Target, UPF0225 protein CV_3559 from Chromobacterium violaceum: MKSKKQARAACPCGGGELAACCGRYLGPDASPAPTAQALMRSRYSAYALGLEDYLLATWHPSTRPEALHLDEDAGVVKWIGLEVKRCEAGSERDAEGVVEFVARCKVGGKAERMHETSRFLREDGRWYYVSGLVA

Starting minibinder: MSTFKDFALELLSKRKKGKKVDKDKLNVEEYGLTPQEAFKEGLKFLKKQLKKGKLDKESAVEFAKEALKILMMDSMYVILQVMRVIKRVLR

Predicted complex (target, then binder):
């Protein structure tokens, strides 16, 4: 059962209240993310919230891992910030998209920074994460 | 020499005996590995070095960052998997 505060919780991606931001895409009956950026933000939020099924469902099959084991990883990494730097294509009508972002986390109390440029494909009306390259 | 560089040289010399490995332009697919297969081997290597006391947490995080420059994998996934290995091995 969800707590009363979930509807007012901040979105991990930094885009406002969760329910009005990534929460639009994260539920089992939610609409798919409409753009590569929306998908990228929602996947960041899914990592922060431990939503393994969402991550696997939005991973392109060609690169999808068998499992993530996020329930075993509680407290190992804390996601503390996201900044989207740039998007190339990735609109509702595009077939491909690129999103450049910085994700920040804490590991063992120390801040770490991951600067990734990620590739996305849209297939059958749905966006999928394919791969990324870290700078 | 970084721990990831040691891993890469060890792994690829076993698969491409006699071929010089260029760590700065490494493409693991040229050696018959998917990125996922290479990463799985990297986690095994990392676990062994941690158990021998040859790595600390900082070096293992650097291992993850170096791997990500080569393997074209999700950075959040990779750091989580490395930190899970660290948690299970280190106290």

Plausible as they may be, all the structures and binding effects here are computed predictions, not measurements.

Consider R84→K. Relative to the starting design, our first incumbent, predicted affinity is neither raised nor lowered. On binder helix 4, lysine keeps arginine's hydrogen bond to the backbone of target L68, adds one to target H69, and still rests against target D73. Either long, positive side chain seems to suit this acidic loop. R84 stays.

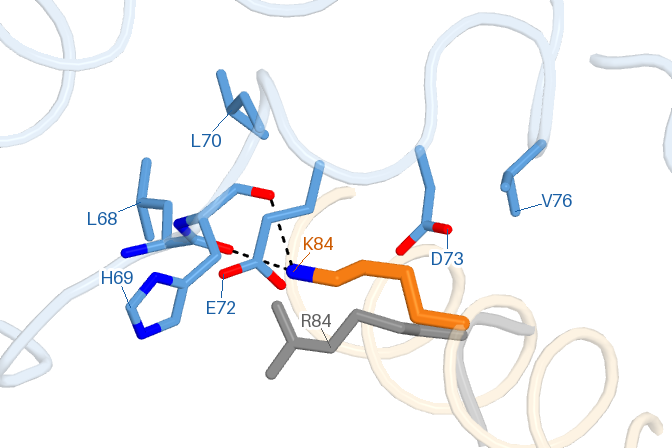
R84→K beside target L68, H69, E72 and D73, with the old side chain in gray, the new one in orange and target residues in blue. Each close-up shows one of several predicted models, with close polar atoms joined by dashes; the text goes by what most predictions agree on, which may be fewer bonds.

The model says K57→E/M72→Q/L80→T/Q81→Y weakens the interface, so the incumbent stands. Binder L80 lies against target Y47, V77 and W79, whereas the smaller threonine only grazes the surface. Binder Y81 hydrogen-bonds to the backbone of target A67 and L68, binder Q72 takes over its neighbor's backbone bond to target G132, and binder E57 hardly reaches the target. No single mutation can be blamed.

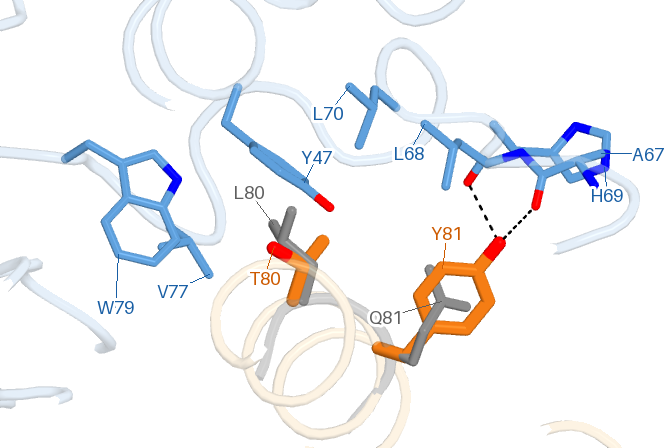
L80→T/Q81→Y with target Y47, A67, L68, V77 and W79.

Once M76→V is in the sequence, affinity is expected to be far lower. Binder M76 reaches from helix 4 into an aromatic pocket made of target Y44, Y47, W79 and F101. The mutant cannot be placed reliably on the target, so there are no new contacts to read, but a short, branched valine probably cannot fill the space a flexible methionine does. M76 is kept.

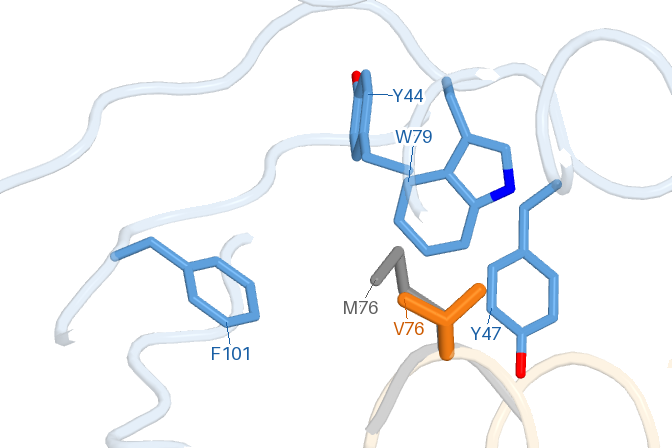
M76→V among target Y44, Y47, W79 and F101.

Against this target, Q36→N is predicted to be favorable. Glutamine on binder helix 2 only brushes target T63. Asparagine, one carbon shorter, hydrogen-bonds to the backbone of target T63 and R64 and sits against P65, so a closer fit to that loop may explain the gain. Binder R84 also picks up a salt bridge to target E72. This mutant becomes the incumbent.

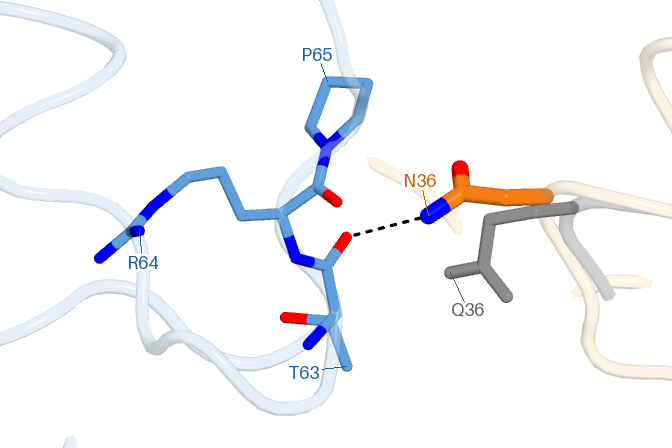
Q36→N next to target T63, R64 and P65.

For L9→F/K57→Q/M72→Q/L80→T, the computed binding outlook is positive, and all four mutations are carried forward. The contacts don't really say why. Binder F9 has no steady target contact, Q57 only skims the surface, and Q72 makes the same backbone bond to target G132 as the methionine it replaces. Binder T80 gives up leucine's packing, while binder Y77 gains a backbone hydrogen bond to target Y47. M72→Q and L80→T were also in the earlier losing set, so the accompanying mutations evidently matter.

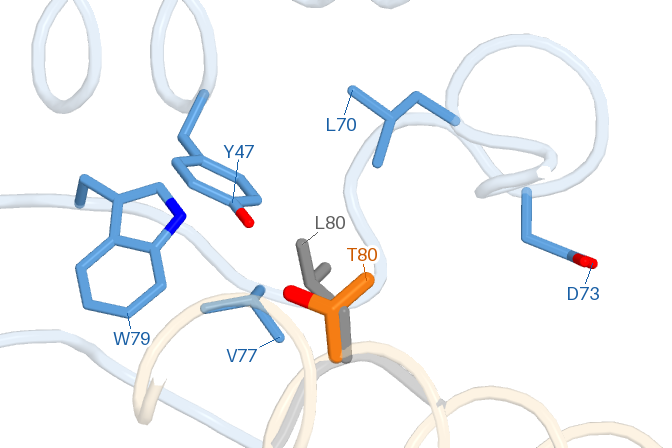
L80→T with target Y47, L70, V77 and W79.

Consider Q57→L/Q72→G/I79→L/M83→E. Predicted affinity falls far below the incumbent's, and the set is dropped. The new leucines add hydrophobic contact, but binder E83 puts a carboxylate where methionine lay among target V76, V77 and V107. Taking a charge out of water without a partner is costly, which makes it a likely suspect, though it is not tested alone. Binder N36 also loses part of its hold on the target loop.

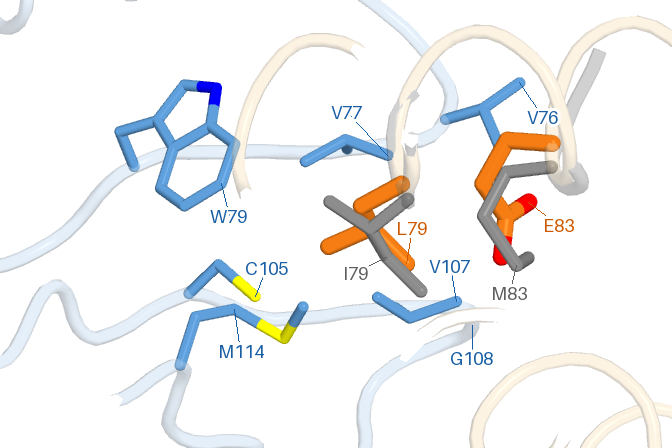
I79→L/M83→E with target V76, V77, W79, V107 and M114.

According to the model, N36→H/Q57→F/M76→V/M83→I greatly weakens the interface. Binder V76 still meets target Y47 and W79 but no longer reaches Y44 or F101, in line with the poor result for M76→V alone. Binder H36 lacks asparagine's hydrogen bonds and binder I83 loses target V76, so these may contribute too. New packing of binder F57 against target V107 and K110 does not rescue the mutant, and the incumbent stays.

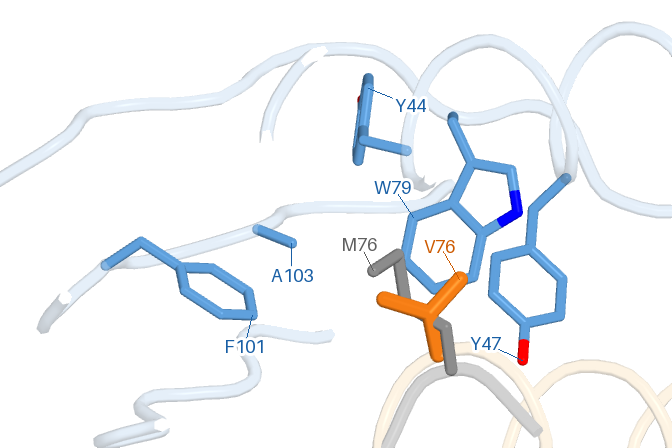
M76→V with target Y44, Y47, W79, F101 and A103.

With I79→L alone in the sequence, expected affinity is about unchanged. The binder side chain trades contact with target W79 for target V77 and M114, apparently an even exchange within one hydrophobic patch. That makes it an unlikely sole cause of the earlier large drop alongside M83→E. The incumbent keeps I79.

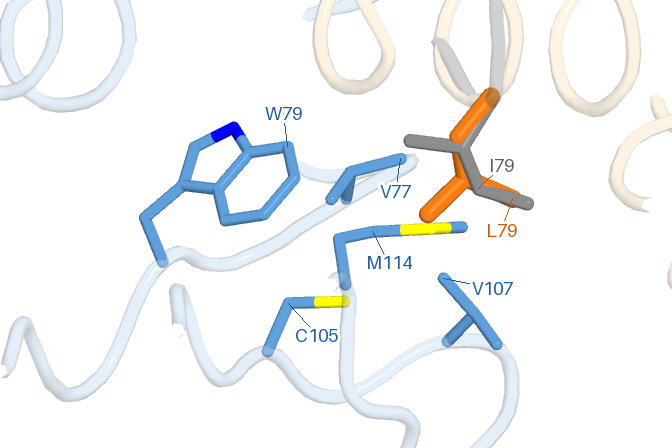
I79→L near target V77, W79 and M114.

S75→F is predicted to be strongly unfavorable for this target. The serine at the start of binder helix 4 hydrogen-bonds to target E116 through both backbone and side chain. Phenylalanine keeps only the backbone bond and presses against target W79, C105, M114 and E116, while neighboring binder D74 loses its packing with target Y47 and W59. The ring probably removes a useful polar partner and crowds the site, despite touching more of the target. S75 stays.

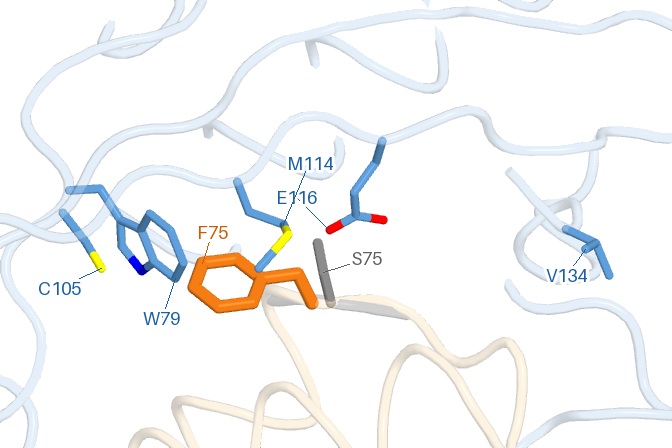
S75→F with target W79, C105, M114 and E116.

The modelled binding outlook for Y77→V is strongly negative. Binder Y77 spans target W59, P65 and L68, whereas valine contacts target Y47, W59 and L68 but falls short of P65. Binder Q81 also loses its hydrogen bond to the backbone of target L68. The broad ring likely helps seat this target loop against the binder, and it is retained.

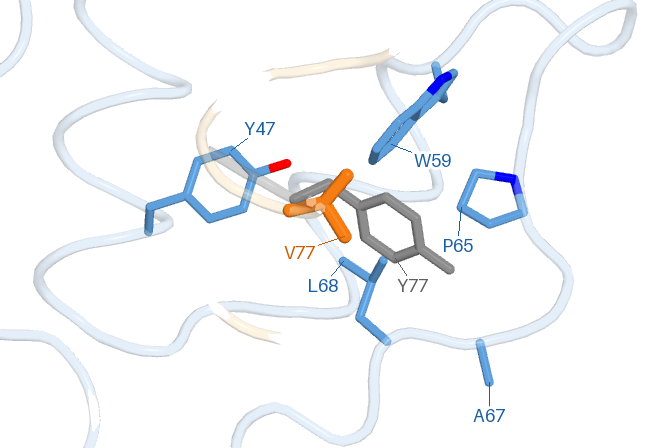
Y77→V with target Y47, W59, P65 and L68.

Consider V61→N. Predicted affinity stays about level with the incumbent's. On binder helix 3, valine's packing against target E112 becomes a hydrogen bond, but binder K65 loses its salt bridge to the same glutamate. The changes may simply cancel, and V61 remains.

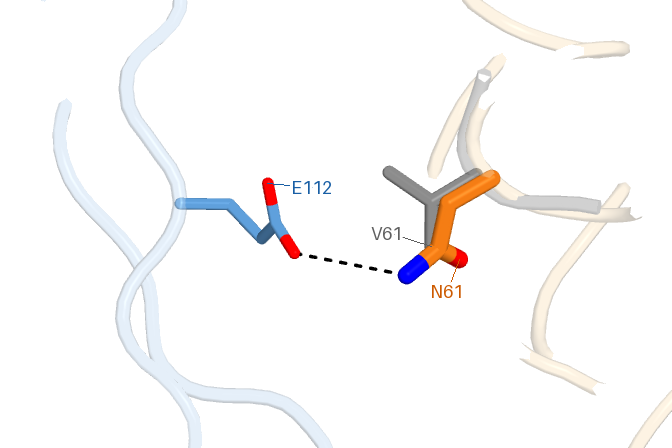
V61→N beside target E112.

The model says Q72→S/S75→I/M76→L/Q81→M weakens the interface severely. Binder S72 preserves the backbone bond to target G132, but the others each give something up. Binder I75 has no hydroxyl for target E116, binder L76 misses target F101, and binder M81 cannot make glutamine's hydrogen bond to the backbone of target L68. The result agrees with the single mutants at 75 and 76, though the blame cannot be divided. None is kept.

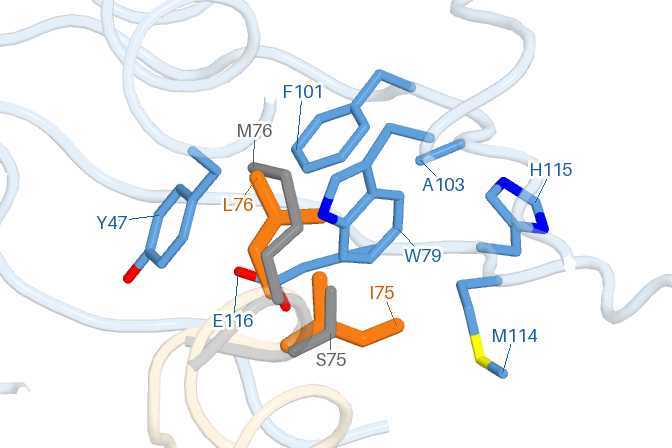
S75→I/M76→L with target Y47, W79, F101, M114 and E116.

Once R88→K is in place, affinity is expected to be much the same. Near the end of binder helix 4, lysine forms a salt bridge with target E72 just as arginine does, suggesting that the charge matters more than the group carrying it. The incumbent keeps R88.

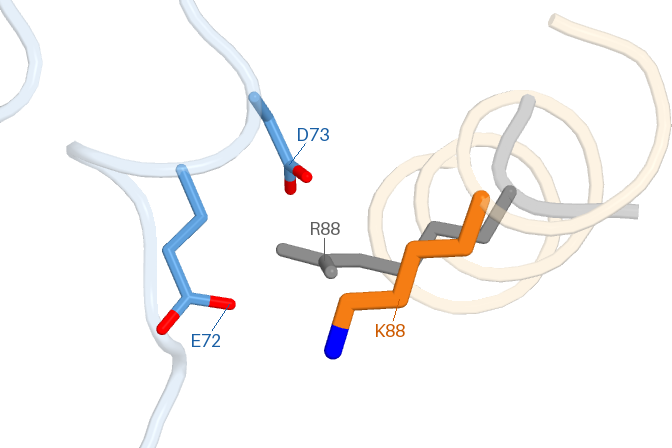
R88→K near target E72 and D73.

N36→L/I79→M/M83→I/K87→I has essentially no predicted effect on binding to the target. Binder L36 loses the hydrogen bonds but stays against target P65, and binder position 79 shifts from target W79 to M114. Binder I83 still covers target V76, V77 and V107, and binder I87 lies against target D73 and V76. These sites seem to accept a range of nonpolar shapes, although gains could be masking losses. The incumbent is unchanged.

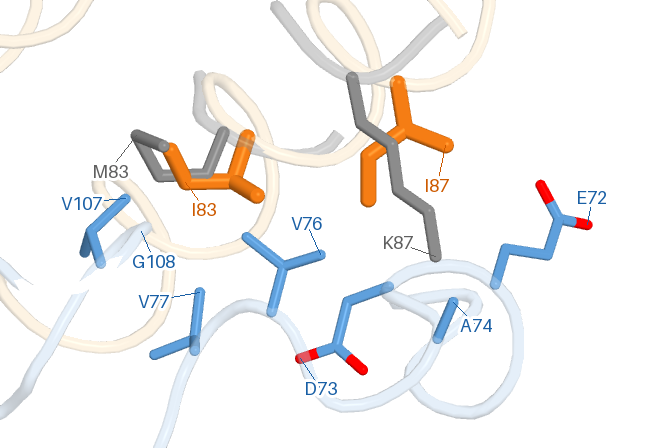
M83→I/K87→I with target D73, V76, V77 and V107.

For N36→D, the predicted binding outlook is negative. Aspartate has nearly asparagine's shape, yet it loses the hydrogen bonds to the backbone of target T63 and R64 and only grazes P65. A carboxylate cannot donate to backbone carbonyls and prefers to stay in water, which may explain why it lets go of the loop. N36 stays.

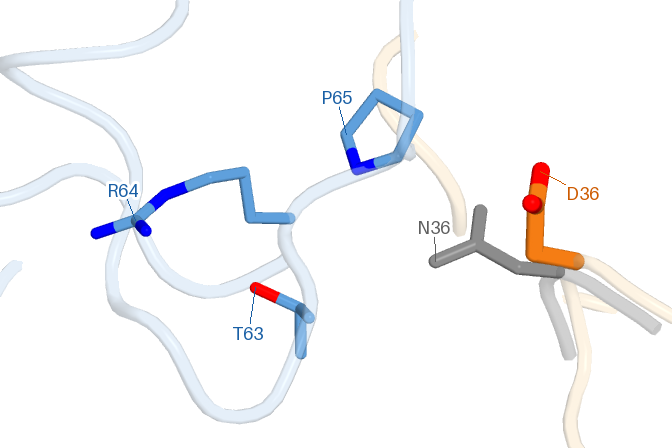
N36→D next to target T63, R64 and P65.

Consider Q72→G/I79→L/R84→K/R88→K. Relative to the incumbent, computed affinity is lowered, even though all but the glycine were neutral as single mutations. Binder L79 and K84 remain engaged, but binder K88 loses the salt bridge to target E72. Binder G72 keeps its backbone bond to target G132, yet may make the loop too flexible. Small losses could also be adding up. The set is dropped.

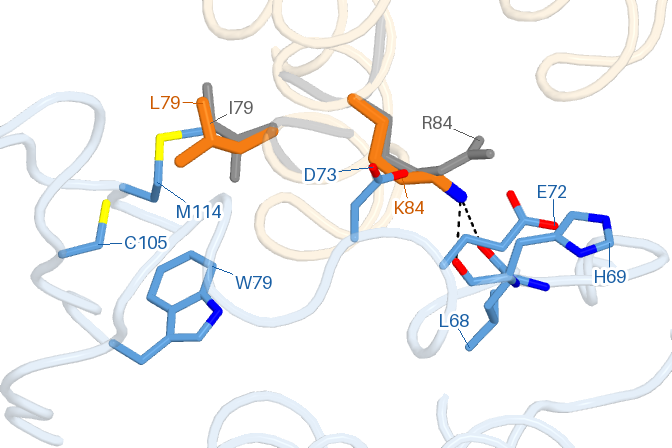
I79→L/R84→K with target L68, H69, E72, D73, W79 and M114.

The model says L68→A, on binder helix 3, strengthens the interface. Leucine rests against target V134, which alanine scarcely reaches, but other contacts appear: binder K69 with target V134, binder K65 with target M114, and binder Y77 with target Y47. Removing bulk may let the surrounding residues settle closer. This mutant becomes the incumbent.

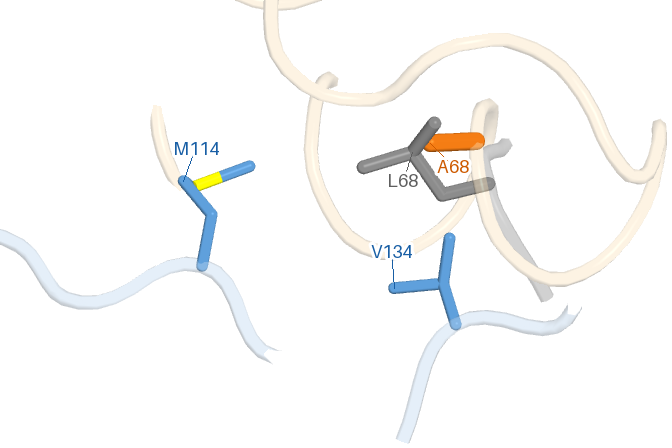
Binder L68→A with target M114 and V134.

With V61→H in the sequence, expected affinity is about unchanged. Histidine keeps valine's contact with target E112, adds a hydrogen bond to it and reaches target V107, while binder K87 loses touch with target V76. As with asparagine here, a new hydrogen bond brings no clear benefit, and V61 stays.

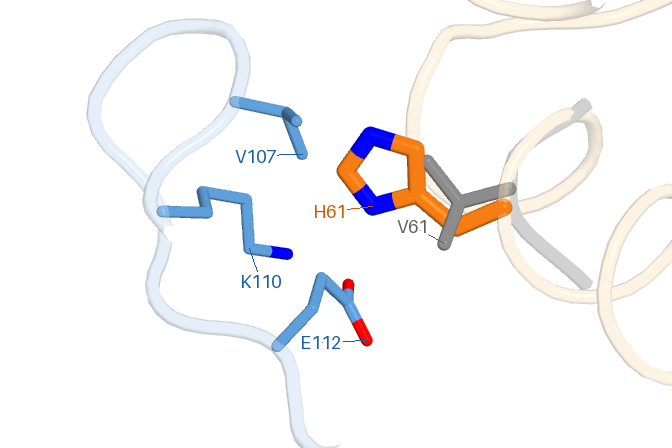
V61→H near target V107, K110 and E112.

N36→V is predicted to have no real effect against this target, so N36 is kept. Valine cannot make the side-chain hydrogen bonds to target T63 and R64, but it still sits against P65. Given that glutamine and aspartate only brush this loop and both fare worse than asparagine, close contact seems to matter more than the hydrogen bonds themselves.

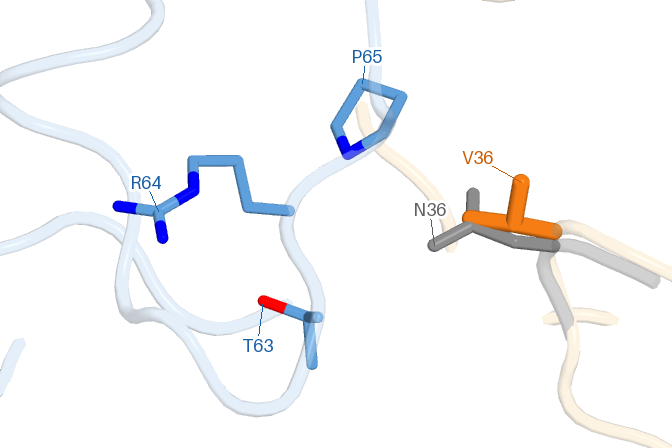
N36→V next to target T63, R64 and P65.

The best design overall carries L9→F/Q36→N/K57→Q/L68→A/M72→Q/L80→T. It has a confidently modelled interface and is predicted to bind far better than the start.

Its sequence: MSTFKDFAFELLSKRKKGKKVDKDKLNVEEYGLTPNEAFKEGLKFLKKQLKKGKLDQESAVEFAKEAAKILQMDSMYVITQVMRVIKRVLR

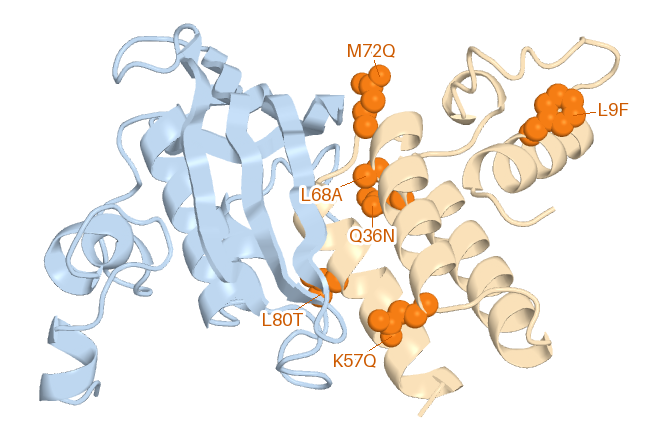
The whole final complex, with the target in pale blue, the binder in pale orange and side chains that differ from the start as orange spheres.

For this target, the predictions favor a binder anchored at the start of helix 4. That means a small hydrogen-bonding serine at 75 for target E116, a long methionine at 76 for the pocket of target Y44, Y47, W79 and F101, and a broad tyrosine at 77 across target W59, P65 and L68. Just upstream, the binder backbone pairs with target G132, and binder D74, never varied, forms a salt bridge with target R43.

Around that anchor, they favor nonpolar side chains at binder 79 and 83, positive ones at 84 and 88 facing target E72 and D73, a compact uncharged residue such as asparagine or valine at 36, and alanine over leucine at 68. Binder position 61 is tolerant. The changes they argue against are bulk at binder 75, short branched side chains at 76 or 77, and a negative charge at 36. Glutamate at 83 and glycine at 72 also look risky, though both appear only in combination with other mutations.